# A helical minibinder against a DUF3558 domain-containing protein

The starting design was an 83-residue minibinder that rested three helices and a loop against a DUF3558 domain-containing protein from Actinomycetota. Every structure and every change in binding described here was computed, not measured.

The target, possibly one domain of a longer protein: MTRVWALVAVAIALAGCGANDSVNASAQIRCPAKALAGWQRLANRVQAPVFCPAWIPDPLDGVIGSQWNNIDEVSRDRSYLMSWVWQETGPGAAGGEKHVNLRGYPGRTRIPKCVNADSKQRSLVPCFSDPRGTIRAAGLTATVFNVNQDADQWHVLYAWRYRGSLYTVSEHVAPPFGYSKVRQNLDRMLRNLVVVRPTRQ

The starting binder: EDEEEMIDLFDNLEEYVSKFDKFFKKLAKKTGSKLTKKTAREIRLIKRYIKSDGNMMSLGDIELVLAMLFKIVRNFVKEVAEE

In silico complex, binder last:
Amino acid sequence: MTRVWALVAVAIALAGCGANDSVNASAQIRCPAKALAGWQRLANRVQAPVFCPAWIPDPLDGVIGSQWNNIDEVSRDRSYLMSWVWQETGPGAAGGEKHVNLRGYPGRTRIPKCVNADSKQRSLVPCFSDPRGTIRAAGLTATVFNVNQDADQWHVLYAWRYRGSLYTVSEHVAPPFGYSKVRQNLDRMLRNLVVVRPTRQ
Amino acid sequence: EDEEEMIDLFDNLEEYVSKFDKFFKKLAKKTGSKLTKKTAREIRLIKRYIKSDGNMMSLGDIELVLAMLFKIVRNFVKEVAEE
Repeated sequence: MTRVWALVAVAIALAGCGANDSVNASAQIRCPAKALAGWQRLANRVQAPVFCPAWIPDPLDGVIGSQWNNIDEVSRDRSYLMSWVWQETGPGAAGGEKHVNLRGYPGRTRIPKCVNADSKQRSLVPCFSDPRGTIRAAGLTATVFNVNQDADQWHVLYAWRYRGSLYTVSEHVAPPFGYSKVRQNLDRMLRNLVVVRPTRQ
Repeated sequence: EDEEEMIDLFDNLEEYVSKFDKFFKKLAKKTGSKLTKKTAREIRLIKRYIKSDGNMMSLGDIELVLAMLFKIVRNFVKEVAEE
């Protein structure tokens, strides 16, 4: 009886000590099987970790022009965008538009510069510069930003850094979802991100 | 410099999207083609997508949207050539 317990304890300790993927929340939450191949191809193409969302807010049920297959044309700096919208399968622009954007900036941690399409004079500004606090979830620490609050398409944006890269997730603040609901959605997305790492080939 | 190049690229993107939107709308009305109506709809959705992050577009966003736009137009030309 005592020797059996000692062997079981050693086996458990060895199994627990040997994992490179030691993030227990990530190990229990999995990238959906139907999405994994796409996220793996992206990770391999950009040669950096990517974050697969195991949950996205309702009613985001489809994407036009912003899915994995549209990242075949990644930017010269290897940055990418995945966007989910509900308008593909729901009412057109008649109701509120809802979309979520998930971005990566492989190999860089500085906030990128943007063109503000509403600016009378074109100039580059930081893509987000209005921090509203931090949040910790699933081993990630994200800074919260409000992006261009005067714009019709303004977003709450969470930004975090991971292994030398910058990542963001953002959601449009528009009916039927106010600021509080958007924050709840982004908090839940952050908790349900799963890291997908590049392979050597 | 890179800043002026990026601003010029964005201005070109807006111009291309506007011109293709007008062109495919007009062509869809004239022909009634299912393929042309599909293409016009896809370009209109790209037009919405340009402003999807509070009207802020990085270089990566601009390049991705250009690639998406040209892929849509290339597929249209390919499908027309096959008919």

The binder's first helix lay along the target's Val115, Arg122 and Leu124. Its second helix brought Tyr49 and Asp53 onto the target's strands, and the following loop paired its backbone with target Val115 and Ala117. From the third helix, Asp61 and Glu63 formed salt bridges with target Arg103 and Arg76. Each trial was built on, and compared with, the best design so far, called the reference.

## A67S

The first trial, A67S, left predicted binding about where it was. Binder Ala67, on the third helix, had rested against target Glu73, and serine only grazed that residue. This small contact apparently mattered little, and the starting design remained the reference.

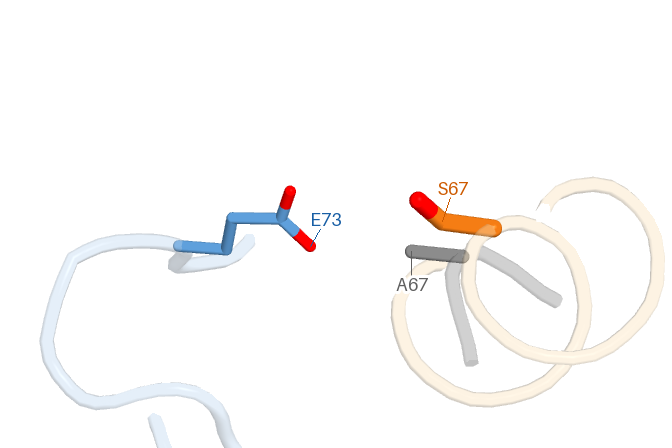
A67S beside target Glu73, with the old side chain in gray, the new one in orange and the target in blue. Here and below, any dashes link polar atoms that lie close in one sampled model; the discussion ignores those that don't recur across predictions.

## L64F

With L64F, the calculation showed no real preference. Binder Leu64 had lain against target Leu81, whereas the larger phenylalanine met target Asn70. One contact seems to have stood in for the other, and leucine stayed.

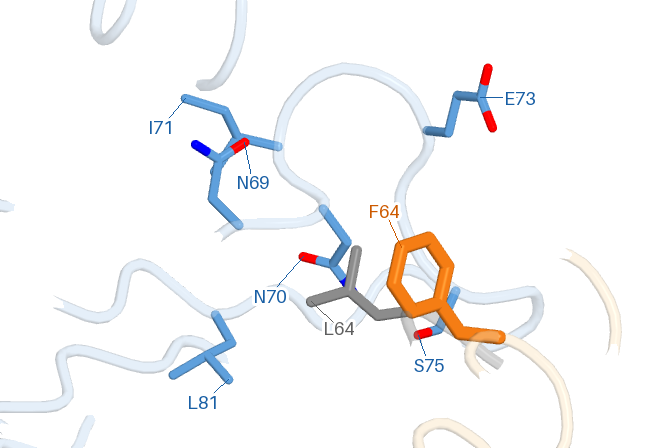
L64F among target Asn70, Glu73, Ser75 and Leu81.

## I62Y

I62Y came out level in the prediction and was set aside. On the third helix, tyrosine settled against target Val115, which isoleucine had only brushed. Meanwhile binder Asp53 lost its salt bridge to target Arg103, and binder Tyr49 gained a hydrogen bond to that arginine, so gains and losses may have cancelled.

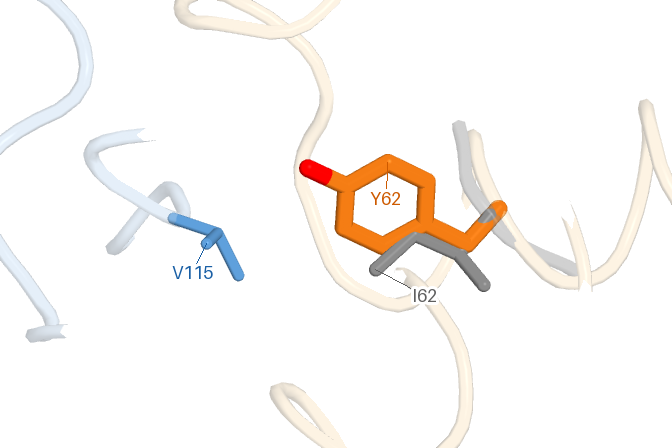
I62Y next to target Val115.

## E3Y, G54S and D61Q

Together, E3Y, G54S and D61Q were predicted to bind more weakly. Binder Tyr3 still touched target Leu124 but lacked glutamate's hydrogen bond to its backbone. In the binder's loop, Ser54 lost glycine's backbone bonds to target Asn148 and Gln153. Neutral Gln61 found new contacts, including the backbone of target Tyr80, but gave up the Arg103 salt bridge. Any of these losses could have contributed.

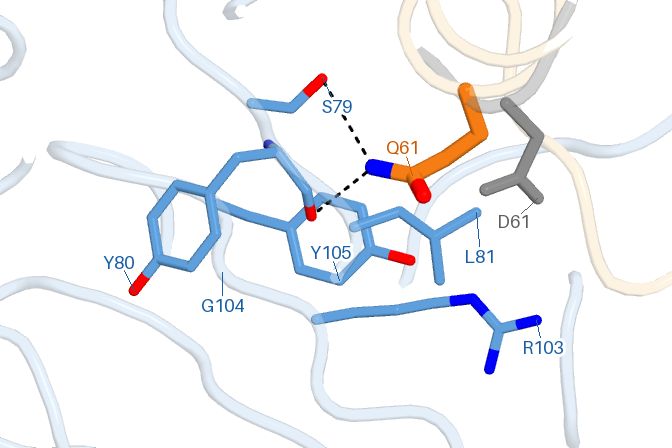
D61Q with target Tyr80, Leu81, Arg103 and Tyr105.

## K71S

The predicted effect of K71S was negligible. Binder Lys71 had only skimmed target Asn70 and Asp72, so there was probably little to lose when the shorter serine made no lasting contact.

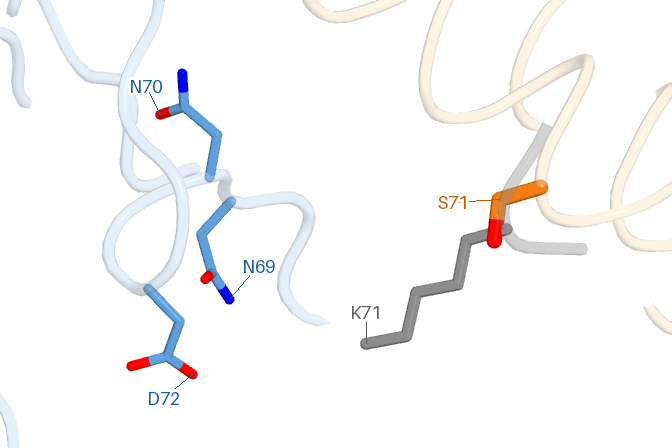
K71S near target Asn69, Asn70 and Asp72.

## K71R

K71R was neither favored nor disfavored by the calculation. Arginine formed a salt bridge with target Glu73, but charge pairs at the edge of an interface compete with water, which may explain the lack of benefit. The reference kept its lysine.

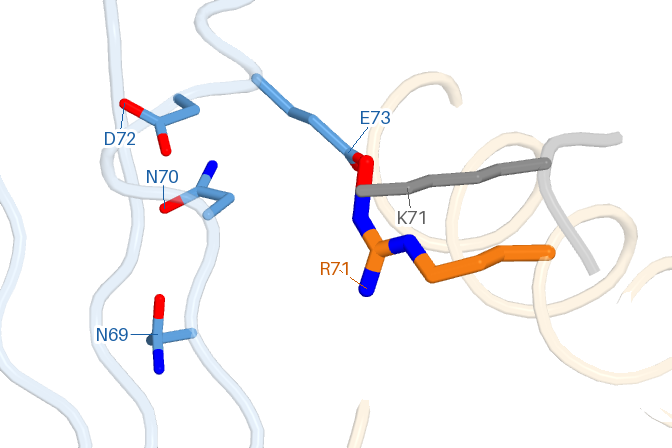
K71R near target Asn70, Asp72 and Glu73.

## E5Q, I7D and F10Y

The first-helix mutations E5Q, I7D and F10Y came out behind in the prediction. Binder Gln5 lost the salt bridge to target Arg76, and Tyr10 lost phenylalanine's hydrophobic contact with target Val115. Binder Asp7 added a salt bridge to target Arg122, but that arginine already had binder Asp11 and Glu14 as partners, so another acid perhaps offered little.

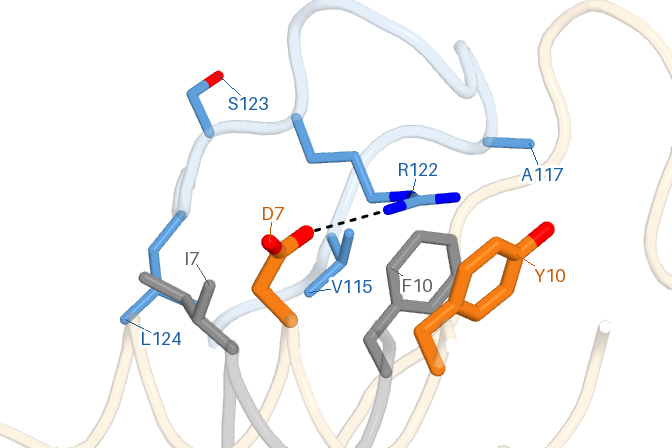
F10Y and I7D facing target Val115, Ala117 and Arg122.

## E63N

By the model, E63N was about as likely to bind as the reference. Binder Glu63 had held target Arg76 through both a salt bridge and a backbone hydrogen bond, while asparagine merely brushed target Ser75. The contacts did not explain why this loss was tolerated.

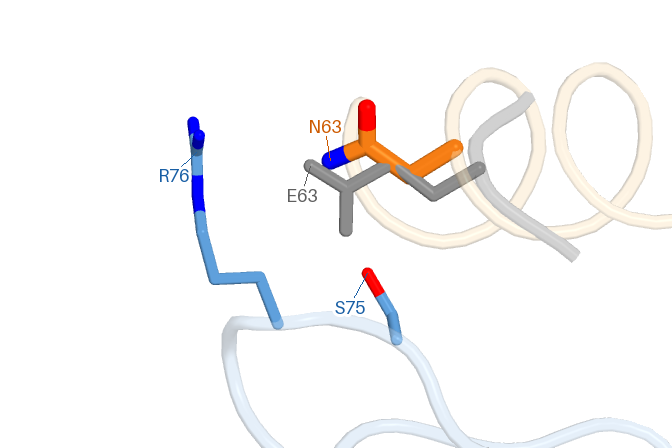
E63N beside target Ser75 and Arg76.

## D53T, M56N and M57L

The calculation disfavored the combination of D53T, M56N and M57L. Binder Asp53 had hydrogen-bonded to target Asn101 and Ser170 and paired with Arg103, and threonine did none of this. In the binder's loop, Asn56 kept target Cys114 but lost Asn116 and Val125, while Leu57 preserved the backbone bond to target Val115. Positions 53 and 56 therefore looked the likelier causes, though neither was tested alone.

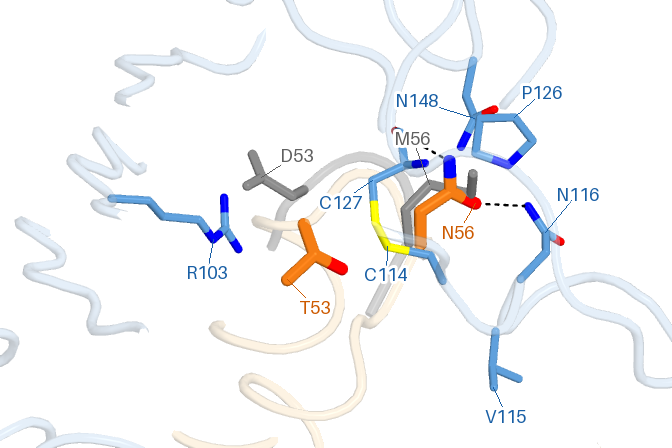
M56N and D53T with target Arg103, Cys114, Val115 and Asn116.

## I7V, L45A and D53P

For I7V, L45A and D53P, the predicted effect was negative. Binder Val7 stayed against target Arg122, but Ala45 lost leucine's contact with target Ile64. Pro53 gave up aspartate's polar network, and the adjoining binder loop lost hydrogen bonds to target Gln153 and Asp118. Proline restricts the backbone, so it may have disturbed its neighbors as well.

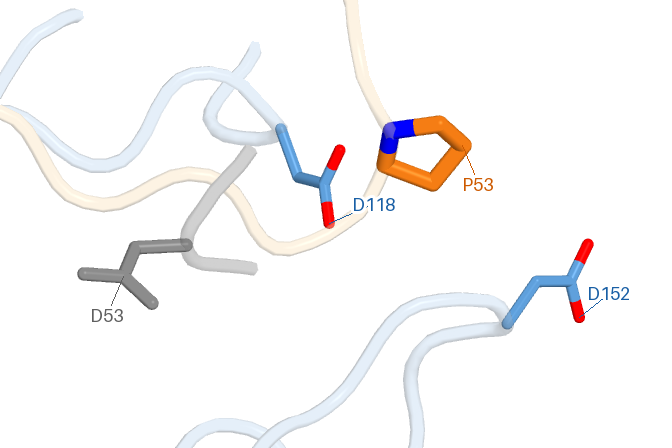
D53P near target Asp118 and Asp152, with the old binder laid onto the new pose.

## K51T, M57Q and L64Q

A variant carrying K51T, M57Q and L64Q was far less likely to bind, by the model. In the reference, binder Lys51 had scarcely reached the target, Met57 had paired its backbone with target Val115, and Leu64 had covered target Leu81. The variant could not be placed reliably, leaving no new contacts to compare. Turning two hydrophobic side chains polar was one possible cause.

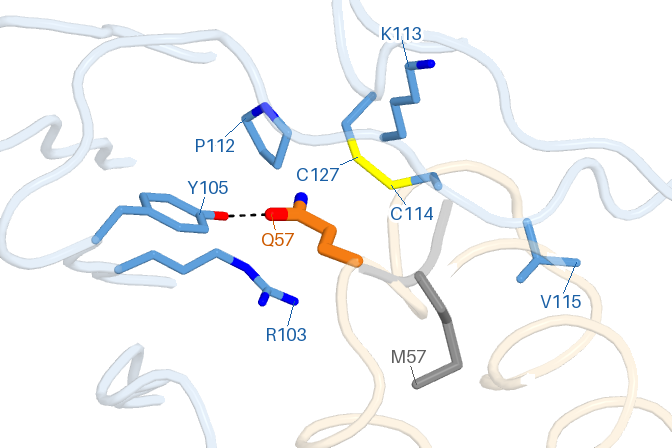
M57Q with target Arg103, Tyr105, Cys114 and Val115.

## E5D, Y49N and I62Y

E5D, Y49N and I62Y fell behind the reference, still the starting design, in the prediction. The shorter binder Asp5 no longer reached target Arg76, and Asn49 made only glancing contacts where tyrosine had lain across target Leu81 and Ser83. Binder Tyr62 again met target Val115. Since I62Y alone had been neutral, the cost probably came from shortening position 5, position 49 or both.

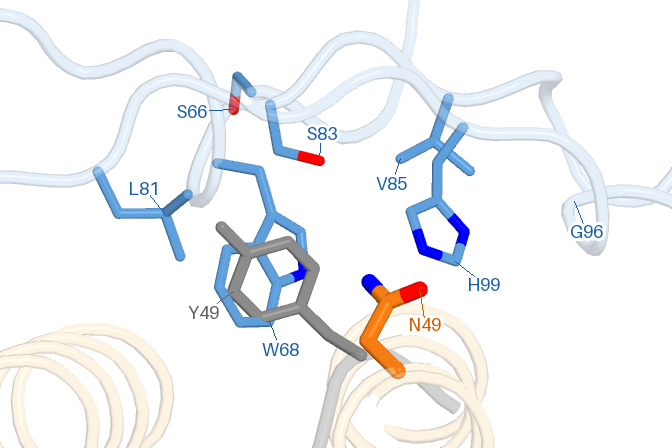
Y49N among target Trp68, Leu81, Ser83, Val85 and His99.

## M6Q

With M6Q alone, the binder was predicted to bind more tightly. Met6, on its first helix, had leaned on target Cys114, Val115 and Leu124. Glutamine kept the Leu124 contact and hydrogen-bonded to the backbone of target Lys113. It has roughly methionine's reach but ends in an amide, which plausibly suited this exposed stretch of backbone.

Distant contacts shifted too. Binder Tyr49 left target Leu81 and Ser83 to bond with Arg103, the backbone of binder Met56 bonded to the same arginine, and binder Ser52 bonded to target His99. The benefit may therefore not have been purely local. This design became the reference.

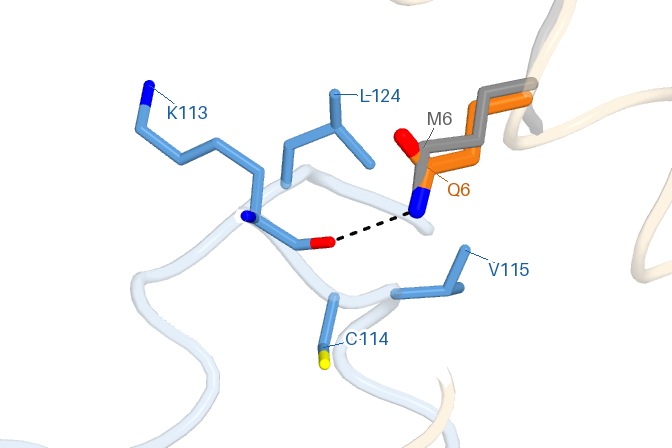
M6Q beside target Lys113, Cys114, Val115 and Leu124.

## G54M, M56D and G60S

The set G54M, M56D and G60S was strongly disfavored by the calculation, and no dependable bound structure emerged. In the reference, binder Met56 had nestled against target Val147 and His155, while both glycines touched the target only lightly. A charge in methionine's place may have been costly, or the larger residues may have removed room and flexibility that glycine provided.

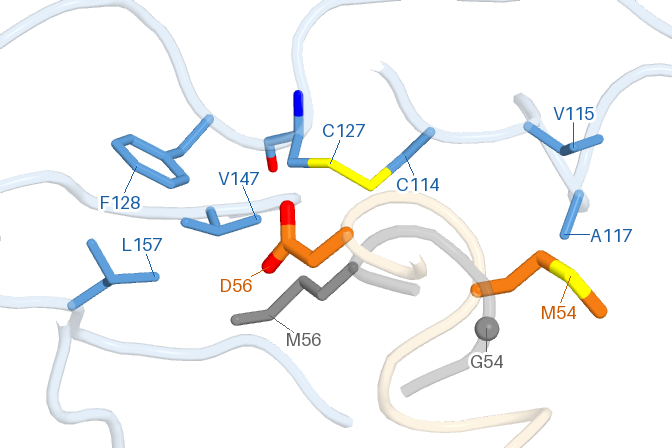
M56D and G54M near target Val115, Ala117, Val147 and Leu157, with the variant laid onto the earlier design's pose.

## E14Q, N55G and L64I

Predicted binding hardly moved with E14Q, N55G and L64I. Binder Gln14 lost the salt bridge to target Arg122. Gly55 lost asparagine's bond to target Asp118 but held Ala117 through its backbone, and binder Ile64 covered much the same surface as leucine. A regained salt bridge between binder Asp53 and target Arg103 may have offset some losses. These mutations were not carried forward.

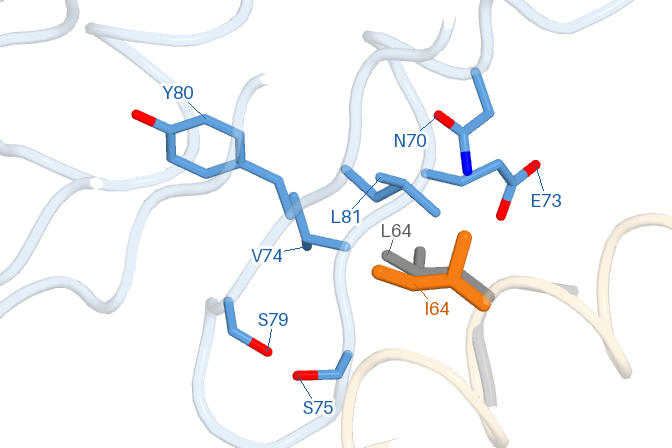
L64I among target Glu73, Val74, Tyr80 and Leu81.

## R48K, D53N and M68H

R48K, D53N and M68H came out ahead in the prediction and gave a new reference. Binder Lys48 stayed against target Glu97, without arginine's salt bridge or its bond to the Gly95 backbone. Binder Asn53 kept the hydrogen bond to target Asn101 and moved from His155 toward His99. Binder His68 retained methionine's contact with target Trp68 but not Gln67.

Elsewhere, binder Gln6 met target Val115, binder Tyr49 returned to target Ser83, and the backbone of binder Lys51 bonded to target Gln153. A better overall fit was a possible explanation, but no single mutation could be credited.

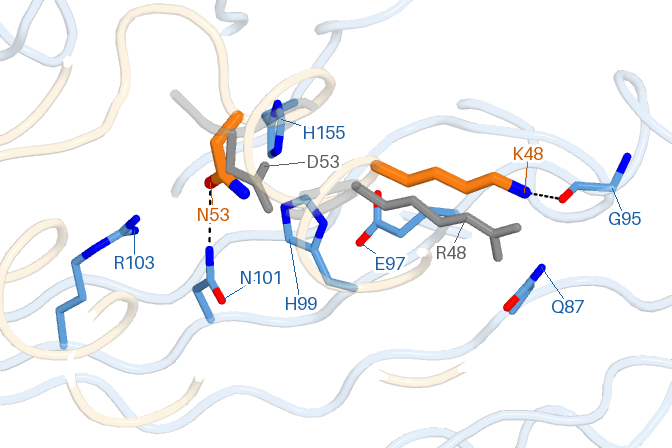
D53N and R48K with target Glu97, His99, Asn101 and His155.

## The design with M6Q, R48K, D53N and M68H

The best design overall carried these four mutations and came out far ahead of the start in the prediction, with a confidently modelled interface.

Its sequence: EDEEEQIDLFDNLEEYVSKFDKFFKKLAKKTGSKLTKKTAREIRLIKKYIKSNGNMMSLGDIELVLAHLFKIVRNFVKEVAEE

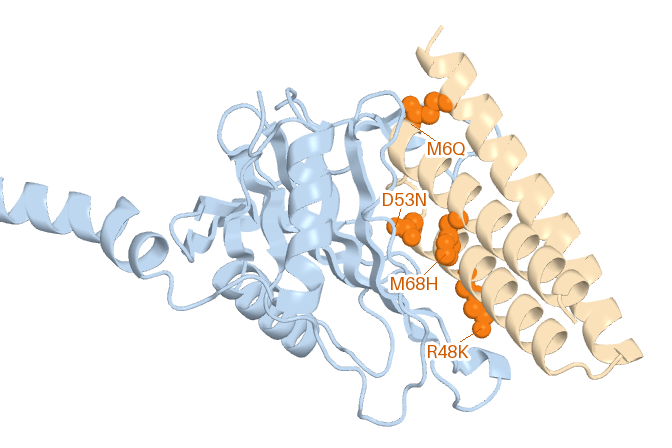
The whole final complex, with the target in pale blue, the binder in pale orange and the side chains changed by M6Q, R48K, D53N and M68H as orange spheres.

## What the target wanted from a binder

On the binder's first helix, the predictions favored glutamine at position 6, within reach of the target's Lys113 backbone. This was the only gain traced to one mutation. Combined mutations also suggested keeping a long acid at position 5 for target Arg76, and phenylalanine at 10 for target Val115.

In the binder's middle, they favored tyrosine at 49 across the target's strands, aspartate or asparagine at 53 to bond with target Asn101, and a loop retaining Gly54, Met56 and Met57. On the third helix, the best design kept an acid at 61 for target Arg103 and a hydrophobic residue at 64, where leucine, phenylalanine and isoleucine all appeared acceptable.

The predictions went against combinations that made the binder's positions 56, 57 or 64 polar, enlarged Gly54, shortened Tyr49, or put threonine or proline at 53, although the individual causes remained unresolved. Salt bridges alone were a poor guide, since adding one at binder position 71 or removing one at 63 left predicted binding essentially unchanged.